Nanobody design against the 4-vinyl reductase 4VR

This site on 4VR, a 4-vinyl reductase from Methanotorris formicicus, mixes acidic and aromatic helix surfaces with valine-rich strands. A binder must therefore cover nonpolar patches without leaving nearby charges and backbone groups buried and unpaired. All structures and binding effects described here are computed predictions, and experiments might show something different.

Target sequence: MSYIAIKKIKEKGSEITLYEIGYEFGKFLKPKNIRELKTFFRKNNLGILEIESRKPFILKVRECAMCGGLEINEPICYFDAGLLAGALECILNKTVVVDEIKCMGQGYDACYFKIGVVNNNPTISEY

Starting nanobody: EVQLVESGGGLVQPGGSLRLSCAASGFTVIRYFIAWFRQAPGKEREGVSGIVSHKGSTYYADSVKGRFTISSDNAKNTVYLQMNSLRPEDTAVYYCARYSAEGTITLSPESFAYWGKGTLVTVSS

Backbone model:
Amino acid sequence: MSYIAIKKIKEKGSEITLYEIGYEFGKFLKPKNIRELKTFFRKNNLGILEIESRKPFILKVRECAMCGGLEINEPICYFDAGLLAGALECILNKTVVVDEIKCMGQGYDACYFKIGVVNNNPTISEY
Amino acid sequence: EVQLVESGGGLVQPGGSLRLSCAASGFTVIRYFIAWFRQAPGKEREGVSGIVSHKGSTYYADSVKGRFTISSDNAKNTVYLQMNSLRPEDTAVYYCARYSAEGTITLSPESFAYWGKGTLVTVSS
Repeated sequence: MSYIAIKKIKEKGSEITLYEIGYEFGKFLKPKNIRELKTFFRKNNLGILEIESRKPFILKVRECAMCGGLEINEPICYFDAGLLAGALECILNKTVVVDEIKCMGQGYDACYFKIGVVNNNPTISEY
Repeated sequence: EVQLVESGGGLVQPGGSLRLSCAASGFTVIRYFIAWFRQAPGKEREGVSGIVSHKGSTYYADSVKGRFTISSDNAKNTVYLQMNSLRPEDTAVYYCARYSAEGTITLSPESFAYWGKGTLVTVSS
């Protein structure tokens, strides 16, 4: 990823836009389970998706295509976070939020994503 | 640094309305479950409403359903609580909070890591 792309990612609104695009993409994939999602990552050279921990629920992406080789001081994989949220929503049939807590661009061995699952009956309609 | 700043509290008559705002900084609300809590004098802090803004999913305590509406403006990084048909028992300090982004999310205070300082709502009869 070029230095120009890093500047664009940090611009106003880019985080929101990338997360939303990722979310819609993850929903479009409609994976049935994490195995299908792992296969998608491998076949499309997005990195190697693994379950790091179940309690707390953390997924990791090794050899991440988005931030590999970058030198940054904060997590930037907003598209991947959105993608995981949309995909996991399909797998779990529950609302999911995803926050990247560690990034290869910061120097870690992988990108780490913390998963929050809403376990209540959310209201879709609004007043 | 993560900050949540509530505003819009005040004194209102029963049956009246108020709109609370929660301005967030240091993070983007779209990636988190954001909730309103309230604490009346001598009582425990209780969940009022929550939102997952990227999906538009909303959650309400039974005591406020039909009277309160949570919403967000992602471009302004702000979450709102529209409170209608207010009652004296709605009198409390209202807090905005961000979920810790791990585990199972409920409207329980222990699920939330970041809190605003609160805004006072007084409904006097």

Numbering is sequential along each chain and follows no antibody scheme. The nanobody starts with its CDR1 loop near target Glu15 and Asp99, CDR2 near target Tyr23 and Thr95, and CDR3 along the target strand ending at Val117. Each round alters the parent sequence, meaning the best design so far. Residues belong to the binder unless marked as the target's.

Round 1 makes p.Ile30Lys + p.Arg31Leu in CDR1, and predicted binding is greatly reduced. In the parent, Ile30 rests against target Tyr19 and Glu20, while Arg31 forms salt bridges with target Glu15 and Asp99. The variant cannot be placed reliably. Leucine cannot pair with those acids, a plausible cause, although the new lysine may contribute.

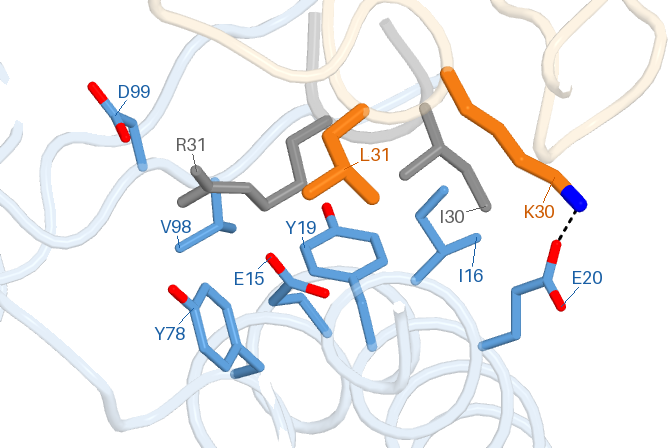
The p.Ile30Lys + p.Arg31Leu changes near target Glu15, Glu20 and Asp99, with old side chains gray, new ones orange and target residues blue. These views use one predicted model apiece and draw its polar contacts as dashes; only those that persist from model to model count as bonds in the text.

Round 2, p.Ala101Tyr + p.Ile105Gln + p.Leu107Gly in CDR3, is predicted to be very harmful. Ile105 originally lies along target Gly116, Val117 and Val118, whereas Ala101 only grazes the target and Leu107 has no lasting contact. No dependable binding arrangement emerges. Polar glutamine may suit that strand poorly, and glycine may loosen the loop.

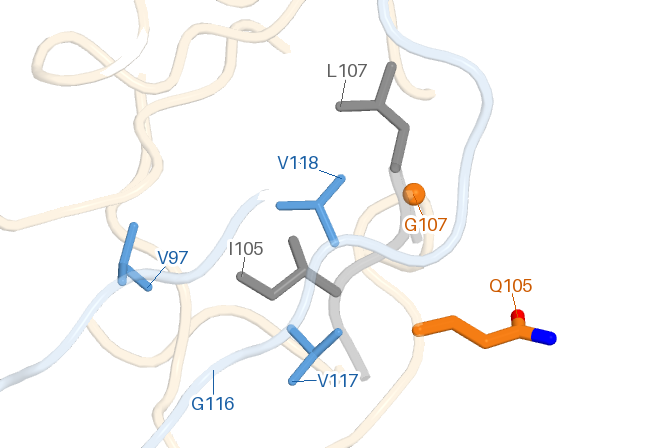
The p.Ile105Gln + p.Leu107Gly changes, overlaid on the parent pose beside target Gly116, Val117 and Val118.

With p.Lys55Tyr + p.Tyr99Leu, the round 3 variant is predicted to bind much worse. Lys55 in CDR2 pairs with target Glu89 and hydrogen-bonds to target Thr95 in the parent, while Tyr99 in CDR3 has no stable partner. Lost charge or added bulk at position 55 could matter, but the variant's placement is too uncertain to tell.

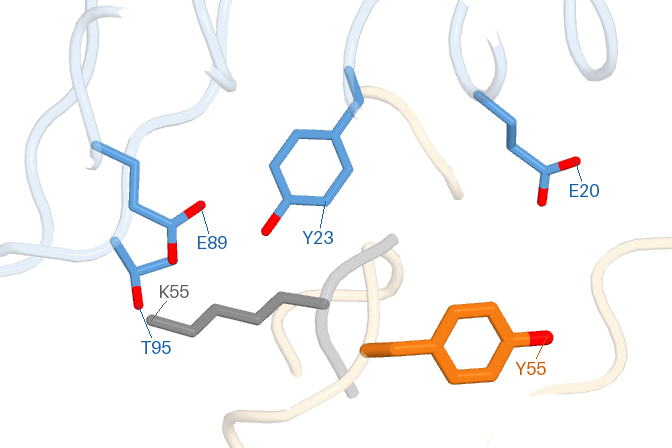
The p.Lys55Tyr change, overlaid on the parent pose near target Tyr23, Glu89 and Thr95.

Round 4 introduces p.Ile30Tyr + p.Ile34Met + p.Ala113Gly, and predicted binding is essentially unchanged. Tyr30 trades contact with target Tyr19 for target Ile16 and hydrogen-bonds to target Glu20. Positions 34 and 113 make no persistent contact before or after. Elsewhere, new polar contacts appear while His54 loses its bond to the target Val96 backbone, so gains and losses may cancel. The starting design remains the parent sequence.

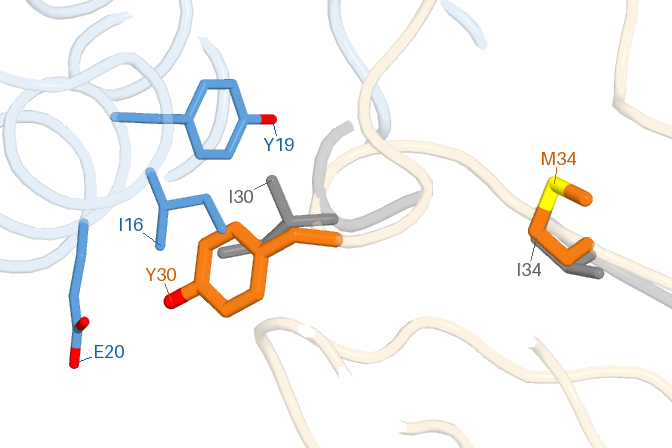
The p.Ile30Tyr + p.Ile34Met changes, shown with target Ile16, Tyr19 and Glu20.

Round 5, p.Ile30Gly + p.Lys55Ala, is predicted to be helpful. Gly30 gives up the isoleucine's packing and just brushes target Ile16. Ala55 sits against target Tyr23, without the lysine's bonds to target Glu89 and Thr95. Meanwhile, Ser57 and Tyr59 gain hydrogen bonds to target Thr95, and Asn74 gains one to target Glu20. Smaller side chains may let their neighbors settle more favorably. Both changes are carried forward.

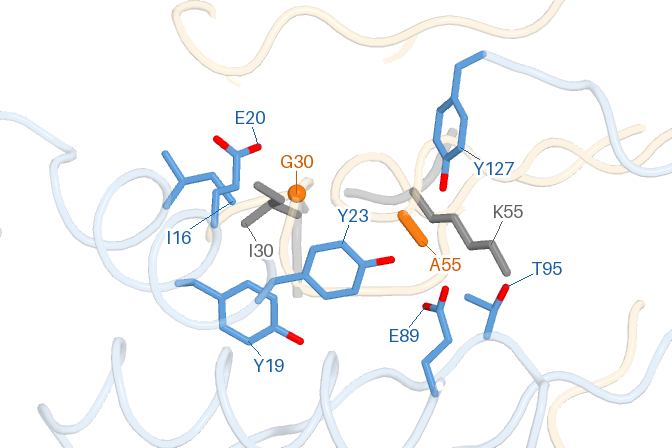
The p.Ile30Gly + p.Lys55Ala changes, shown with target Ile16, Tyr23, Glu89 and Thr95.

Round 6 makes p.His54Tyr + p.Ser57Arg in CDR2, and predicted binding is improved. Tyr54 keeps the histidine's contacts with target Tyr19, Tyr23 and the Val96 backbone, drops target Val97, and adds a hydrogen bond to target Tyr19. Arg57 exchanges the serine's bond to target Thr95 for a salt bridge with target Glu89, giving that acid a positive partner again. Either change could account for the gain, and both join the parent sequence.

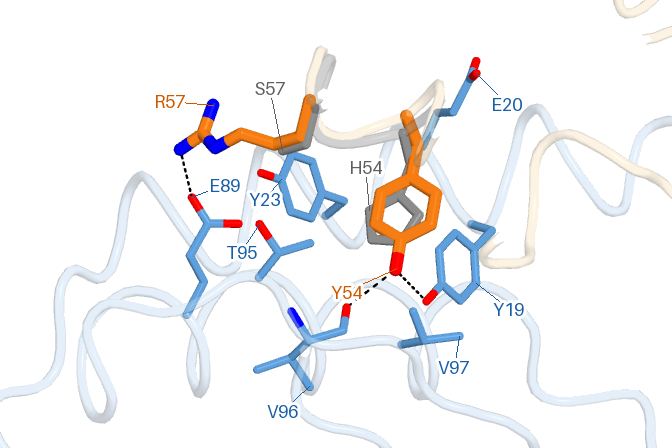
The p.His54Tyr + p.Ser57Arg changes, shown with target Tyr19, Tyr23, Glu89 and Val96.

With p.Tyr59Ile + p.Tyr99Ala + p.Glu102Ser, the round 7 variant is predicted to bind better. Ile59 loses the tyrosine's bond to target Thr95 and only skims target Val118 to Asn120. Ala99 no longer reaches target Gly116, and Ser102 touches target Lys114 without the former salt bridge. These thinner contacts do not explain the gain. All three changes are kept.

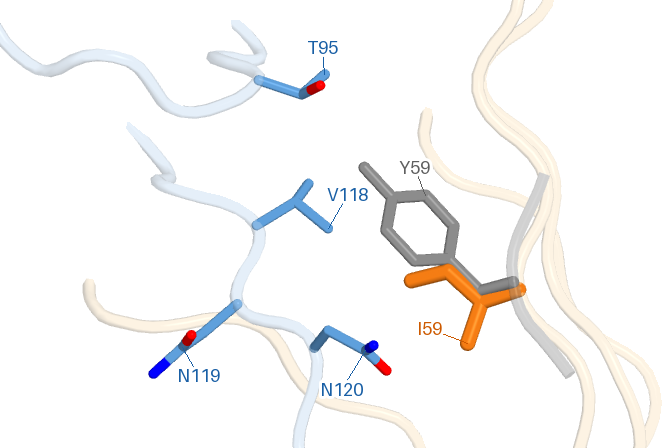
The p.Tyr59Ile change, shown with target Thr95, Val118, Asn119 and Asn120.

Round 8, p.Arg31Tyr + p.Ser102Pro, is predicted to be strongly harmful. The parent's Arg31 lies against target Ile16, Tyr19 and Tyr78 while bridging target Glu15 and Asp99, and Ser102 meets target Lys114. The variant has no trustworthy placement. Tyrosine removes the positive charge and proline restricts the CDR3 backbone, so either could be responsible.

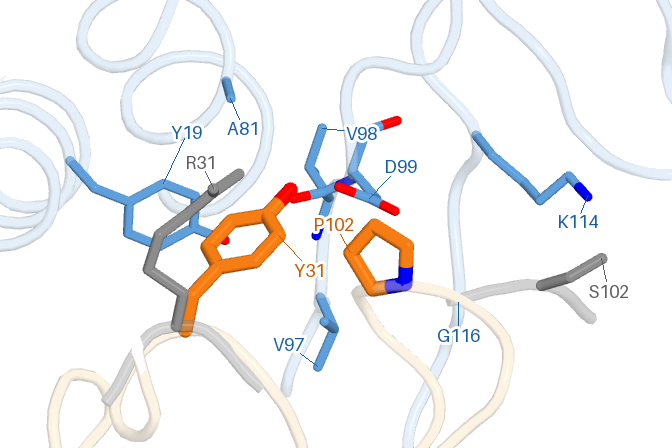
The p.Arg31Tyr + p.Ser102Pro changes, overlaid on the parent pose near target Tyr19, Asp99 and Lys114.

In round 9, p.Tyr32Trp + p.Phe33Leu + p.Ala55Met leaves predicted binding sharply reduced. Beforehand, Tyr32 hydrogen-bonds to target Asp99, Phe33 grazes target Val97, and Ala55 lightly meets target Tyr23, Glu89 and Thr95. The new contacts cannot be established. Tryptophan lacks the tyrosine hydroxyl and methionine may crowd CDR2, but neither explanation is tested alone.

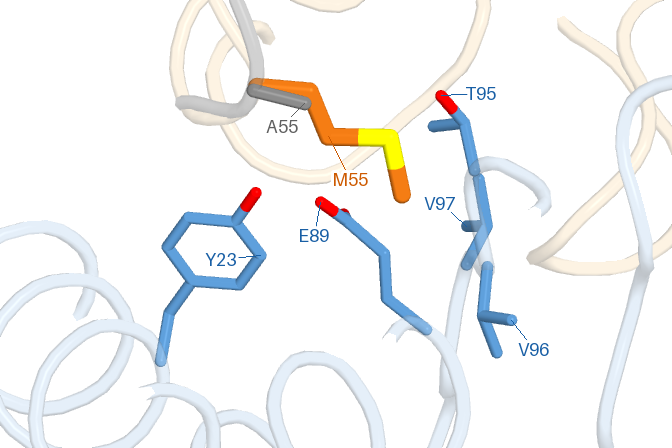
The p.Ala55Met change, overlaid on the parent pose near target Tyr23, Glu89 and Thr95.

Round 10 combines p.Arg31Asn + p.Ala101Tyr and is predicted to bind far worse. Asn31 retains only slight contact with target Tyr78, and Tyr101 leaves target Val97 to brush target Lys114. The binder shifts, and Thr28 loses target Glu15 and Ile16. A short, neutral amide seems unable to replace arginine between the two acids.

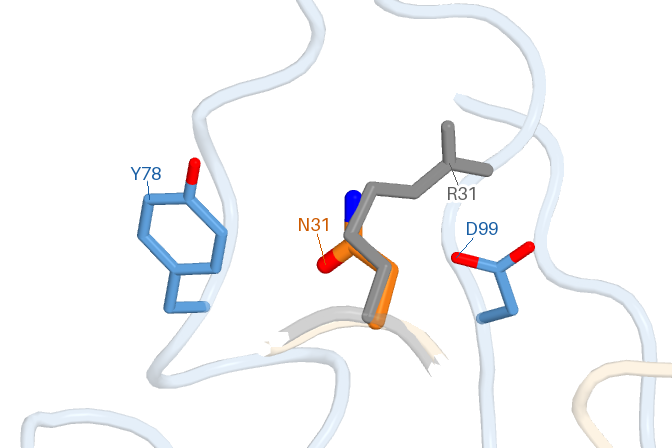
The p.Arg31Asn change near target Tyr78 and Asp99, with the parent overlaid on the variant's pose.

For round 11, p.Arg31Phe + p.Ala101Ser + p.Thr104Tyr is predicted to be very harmful. In a shifted pose, Phe31 lies on target Val97 to Asp99, Lys114 and Gly116, but the arginine's salt bridges and the Thr28 contacts disappear. Ser101 loses target Val97, and position 104 stays marginal. The ring's packing apparently does not make up for these losses.

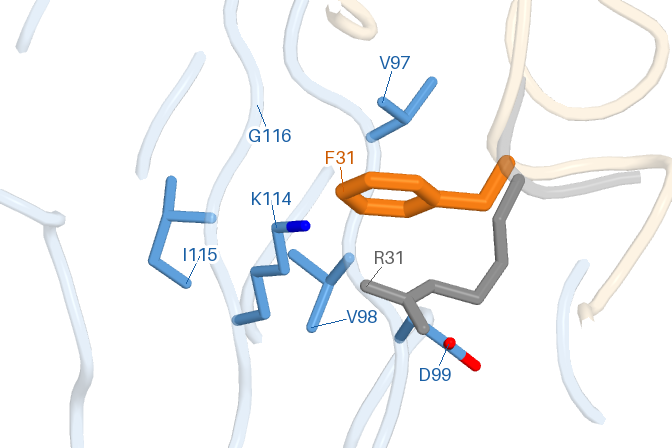
The p.Arg31Phe change near target Val97, Asp99 and Lys114, with the parent overlaid on the variant's pose.

Round 12 makes p.Arg31Gln + p.Tyr54Arg, and predicted binding is greatly reduced. The model settles on no reliable complex. Glutamine can donate hydrogen bonds but cannot balance the charges of target Glu15 and Asp99, while Arg54 removes the ring that rests against target Tyr19 and Tyr23. Both losses may count.

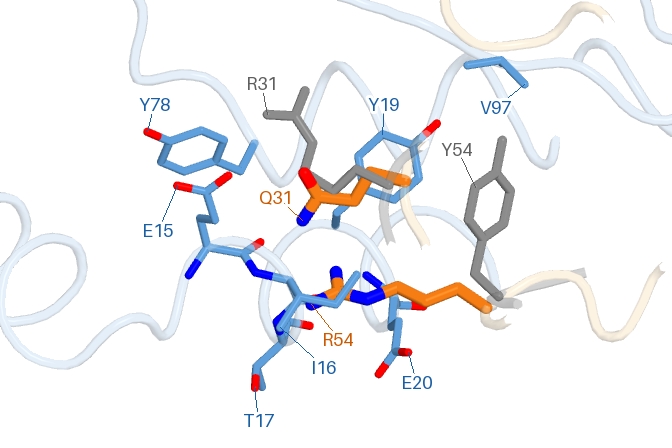
The p.Arg31Gln + p.Tyr54Arg changes, overlaid on the parent pose near target Glu15, Tyr19 and Tyr78.

The round 13 variant, p.Ser102Pro + p.Gly103Ser, is predicted to bind much worse. In the parent, Ser102 touches target Lys114, and Gly103 pairs backbone to backbone with target Ile115 and Val117. The variant's position is unresolved. Adding proline and removing glycine both narrow the shapes available to the loop, which may prevent this pairing.

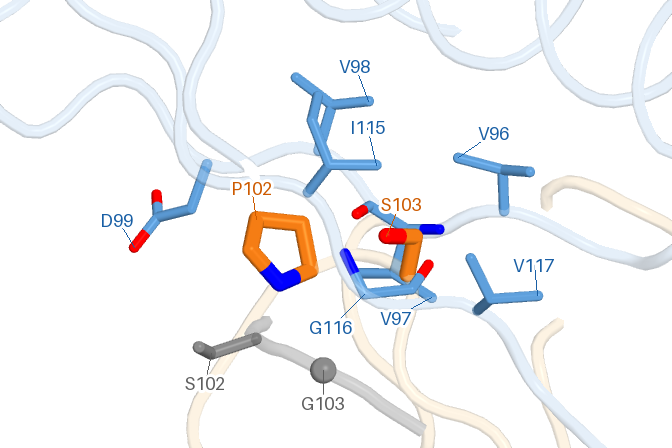
The p.Ser102Pro + p.Gly103Ser changes, overlaid on the parent pose beside target Ile115, Gly116 and Val117.

Round 14, p.Gly30Arg + p.Ala55Ile + p.Ala101Ile, is predicted to be strongly harmful. Each larger residue nevertheless gains contact: Arg30 pairs with target Glu20, Ile55 presses on target Tyr23 and Thr95, and Ile101 extends from target Val97 to Asp99, Lys114 and Ile115. However, Thr28 loses target Glu15 and Ile16, and Ser102 loses target Lys114. The added bulk may disturb the fit of neighboring residues.

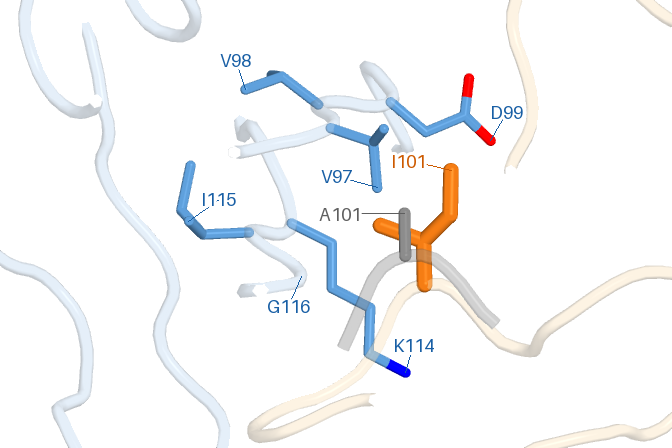
The p.Ala101Ile change, shown with target Val97, Asp99, Lys114 and Ile115.

After p.Tyr32Arg + p.Ser102Gly in round 15, predicted binding is sharply reduced. Arg32 forms a salt bridge with target Asp99 in place of the tyrosine's hydrogen bond and packing, and Gly102 keeps only faint contact with target Lys114 and Gly116. Since Arg31 already pairs with that aspartate, another charge may add little, and glycine may make CDR3 too mobile.

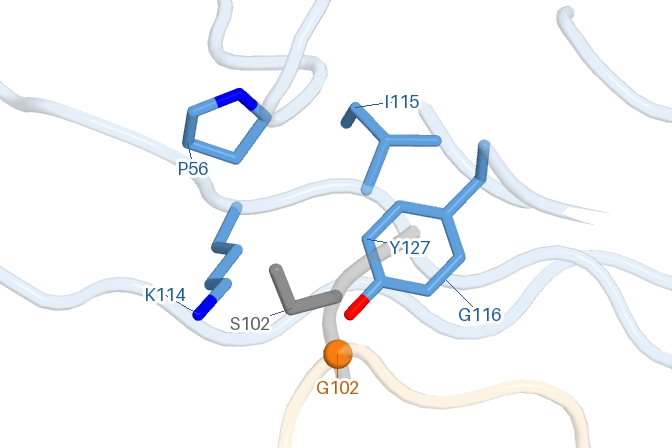
The p.Ser102Gly change, shown with target Pro56, Lys114 and Gly116.

Round 16 introduces p.Arg31Val + p.Ile105Tyr and is predicted to bind far worse. Val31 contacts target Tyr19 and Val97 to Asp99 but cannot form salt bridges. Tyr105 only grazes target Asn119, losing the isoleucine's packing and its backbone bonds to target Val117 and Asn119. The binder moves, and Thr28 and Tyr54 lose hydrogen bonds, suggesting that two anchors are weakened together.

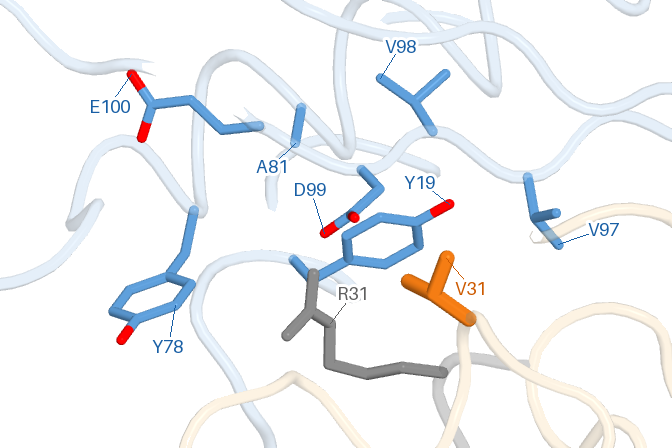
The p.Arg31Val change near target Tyr19, Val97 and Asp99, with the parent overlaid on the variant's pose.

Round 17, p.Ala101Leu + p.Gly103Asn, is predicted to be helpful. Where alanine reaches only target Val97, Leu101 spans target Val97 to Asp99 and Lys114 to Gly116. Asn103 exchanges the glycine's strand pairing for hydrogen bonds to the backbone of target Arg54 and Phe57. Ser102 leaves target Lys114 and takes up backbone pairing with target Val117. The loop appears to cover more surface while still satisfying the strand edge, though the two contributions cannot be separated. Both changes are kept.

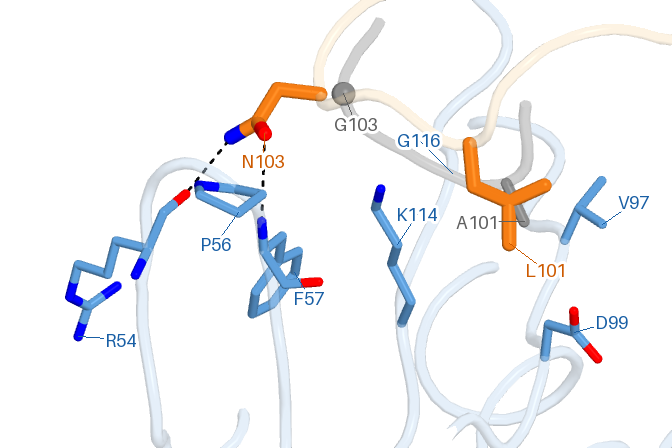
The p.Ala101Leu + p.Gly103Asn changes, shown with target Arg54, Phe57, Val97 and Lys114.

The best design overall comes from round 17 and carries p.Ile30Gly + p.His54Tyr + p.Lys55Ala + p.Ser57Arg + p.Tyr59Ile + p.Tyr99Ala + p.Ala101Leu + p.Glu102Ser + p.Gly103Asn. It is predicted to bind far better than the starting nanobody, with a confidently modelled interface.

Final sequence: EVQLVESGGGLVQPGGSLRLSCAASGFTVGRYFIAWFRQAPGKEREGVSGIVSYAGRTIYADSVKGRFTISSDNAKNTVYLQMNSLRPEDTAVYYCARASLSNTITLSPESFAYWGKGTLVTVSS

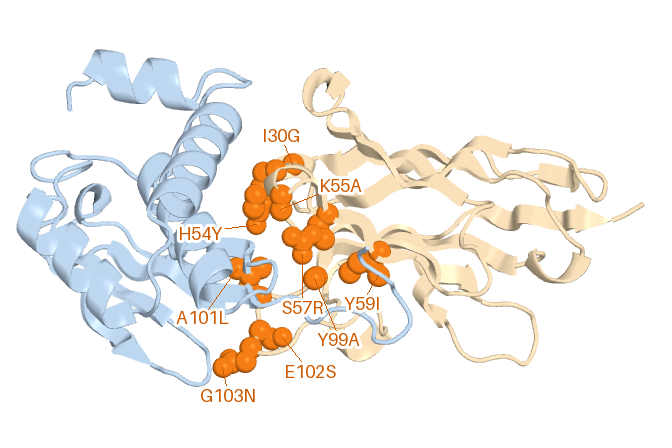
The whole final complex, with the target pale blue, the binder pale orange and side chains that differ from the start as orange spheres.

The predictions favor a binder that engages this target with all three loops. In CDR1, they favor arginine at position 31, long and positive enough to bridge target Glu15 and Asp99, with Thr28 and Tyr32 hydrogen-bonding to the same acids. Every variant lacking Arg31 is predicted to bind far worse, although each also carries other changes. In CDR2, they favor tyrosine at 54 against target Tyr19 and Tyr23, and a positive side chain at 57 for target Glu89. In CDR3, they favor leucine at 101 and isoleucine at 105 over the strands, with small polar residues at 102 and 103 and a backbone able to pair with target Val117 and Asn119.

The combinations to avoid, by these predictions, include those that remove Arg31 or Tyr32, replace Ile105, put proline at 102 or tyrosine at 101, or add nonpolar bulk at 55. Extra contacts alone are a poor guide here, since the favored design has just glycine at 30 and alanine at 55, where larger residues touch more of the target.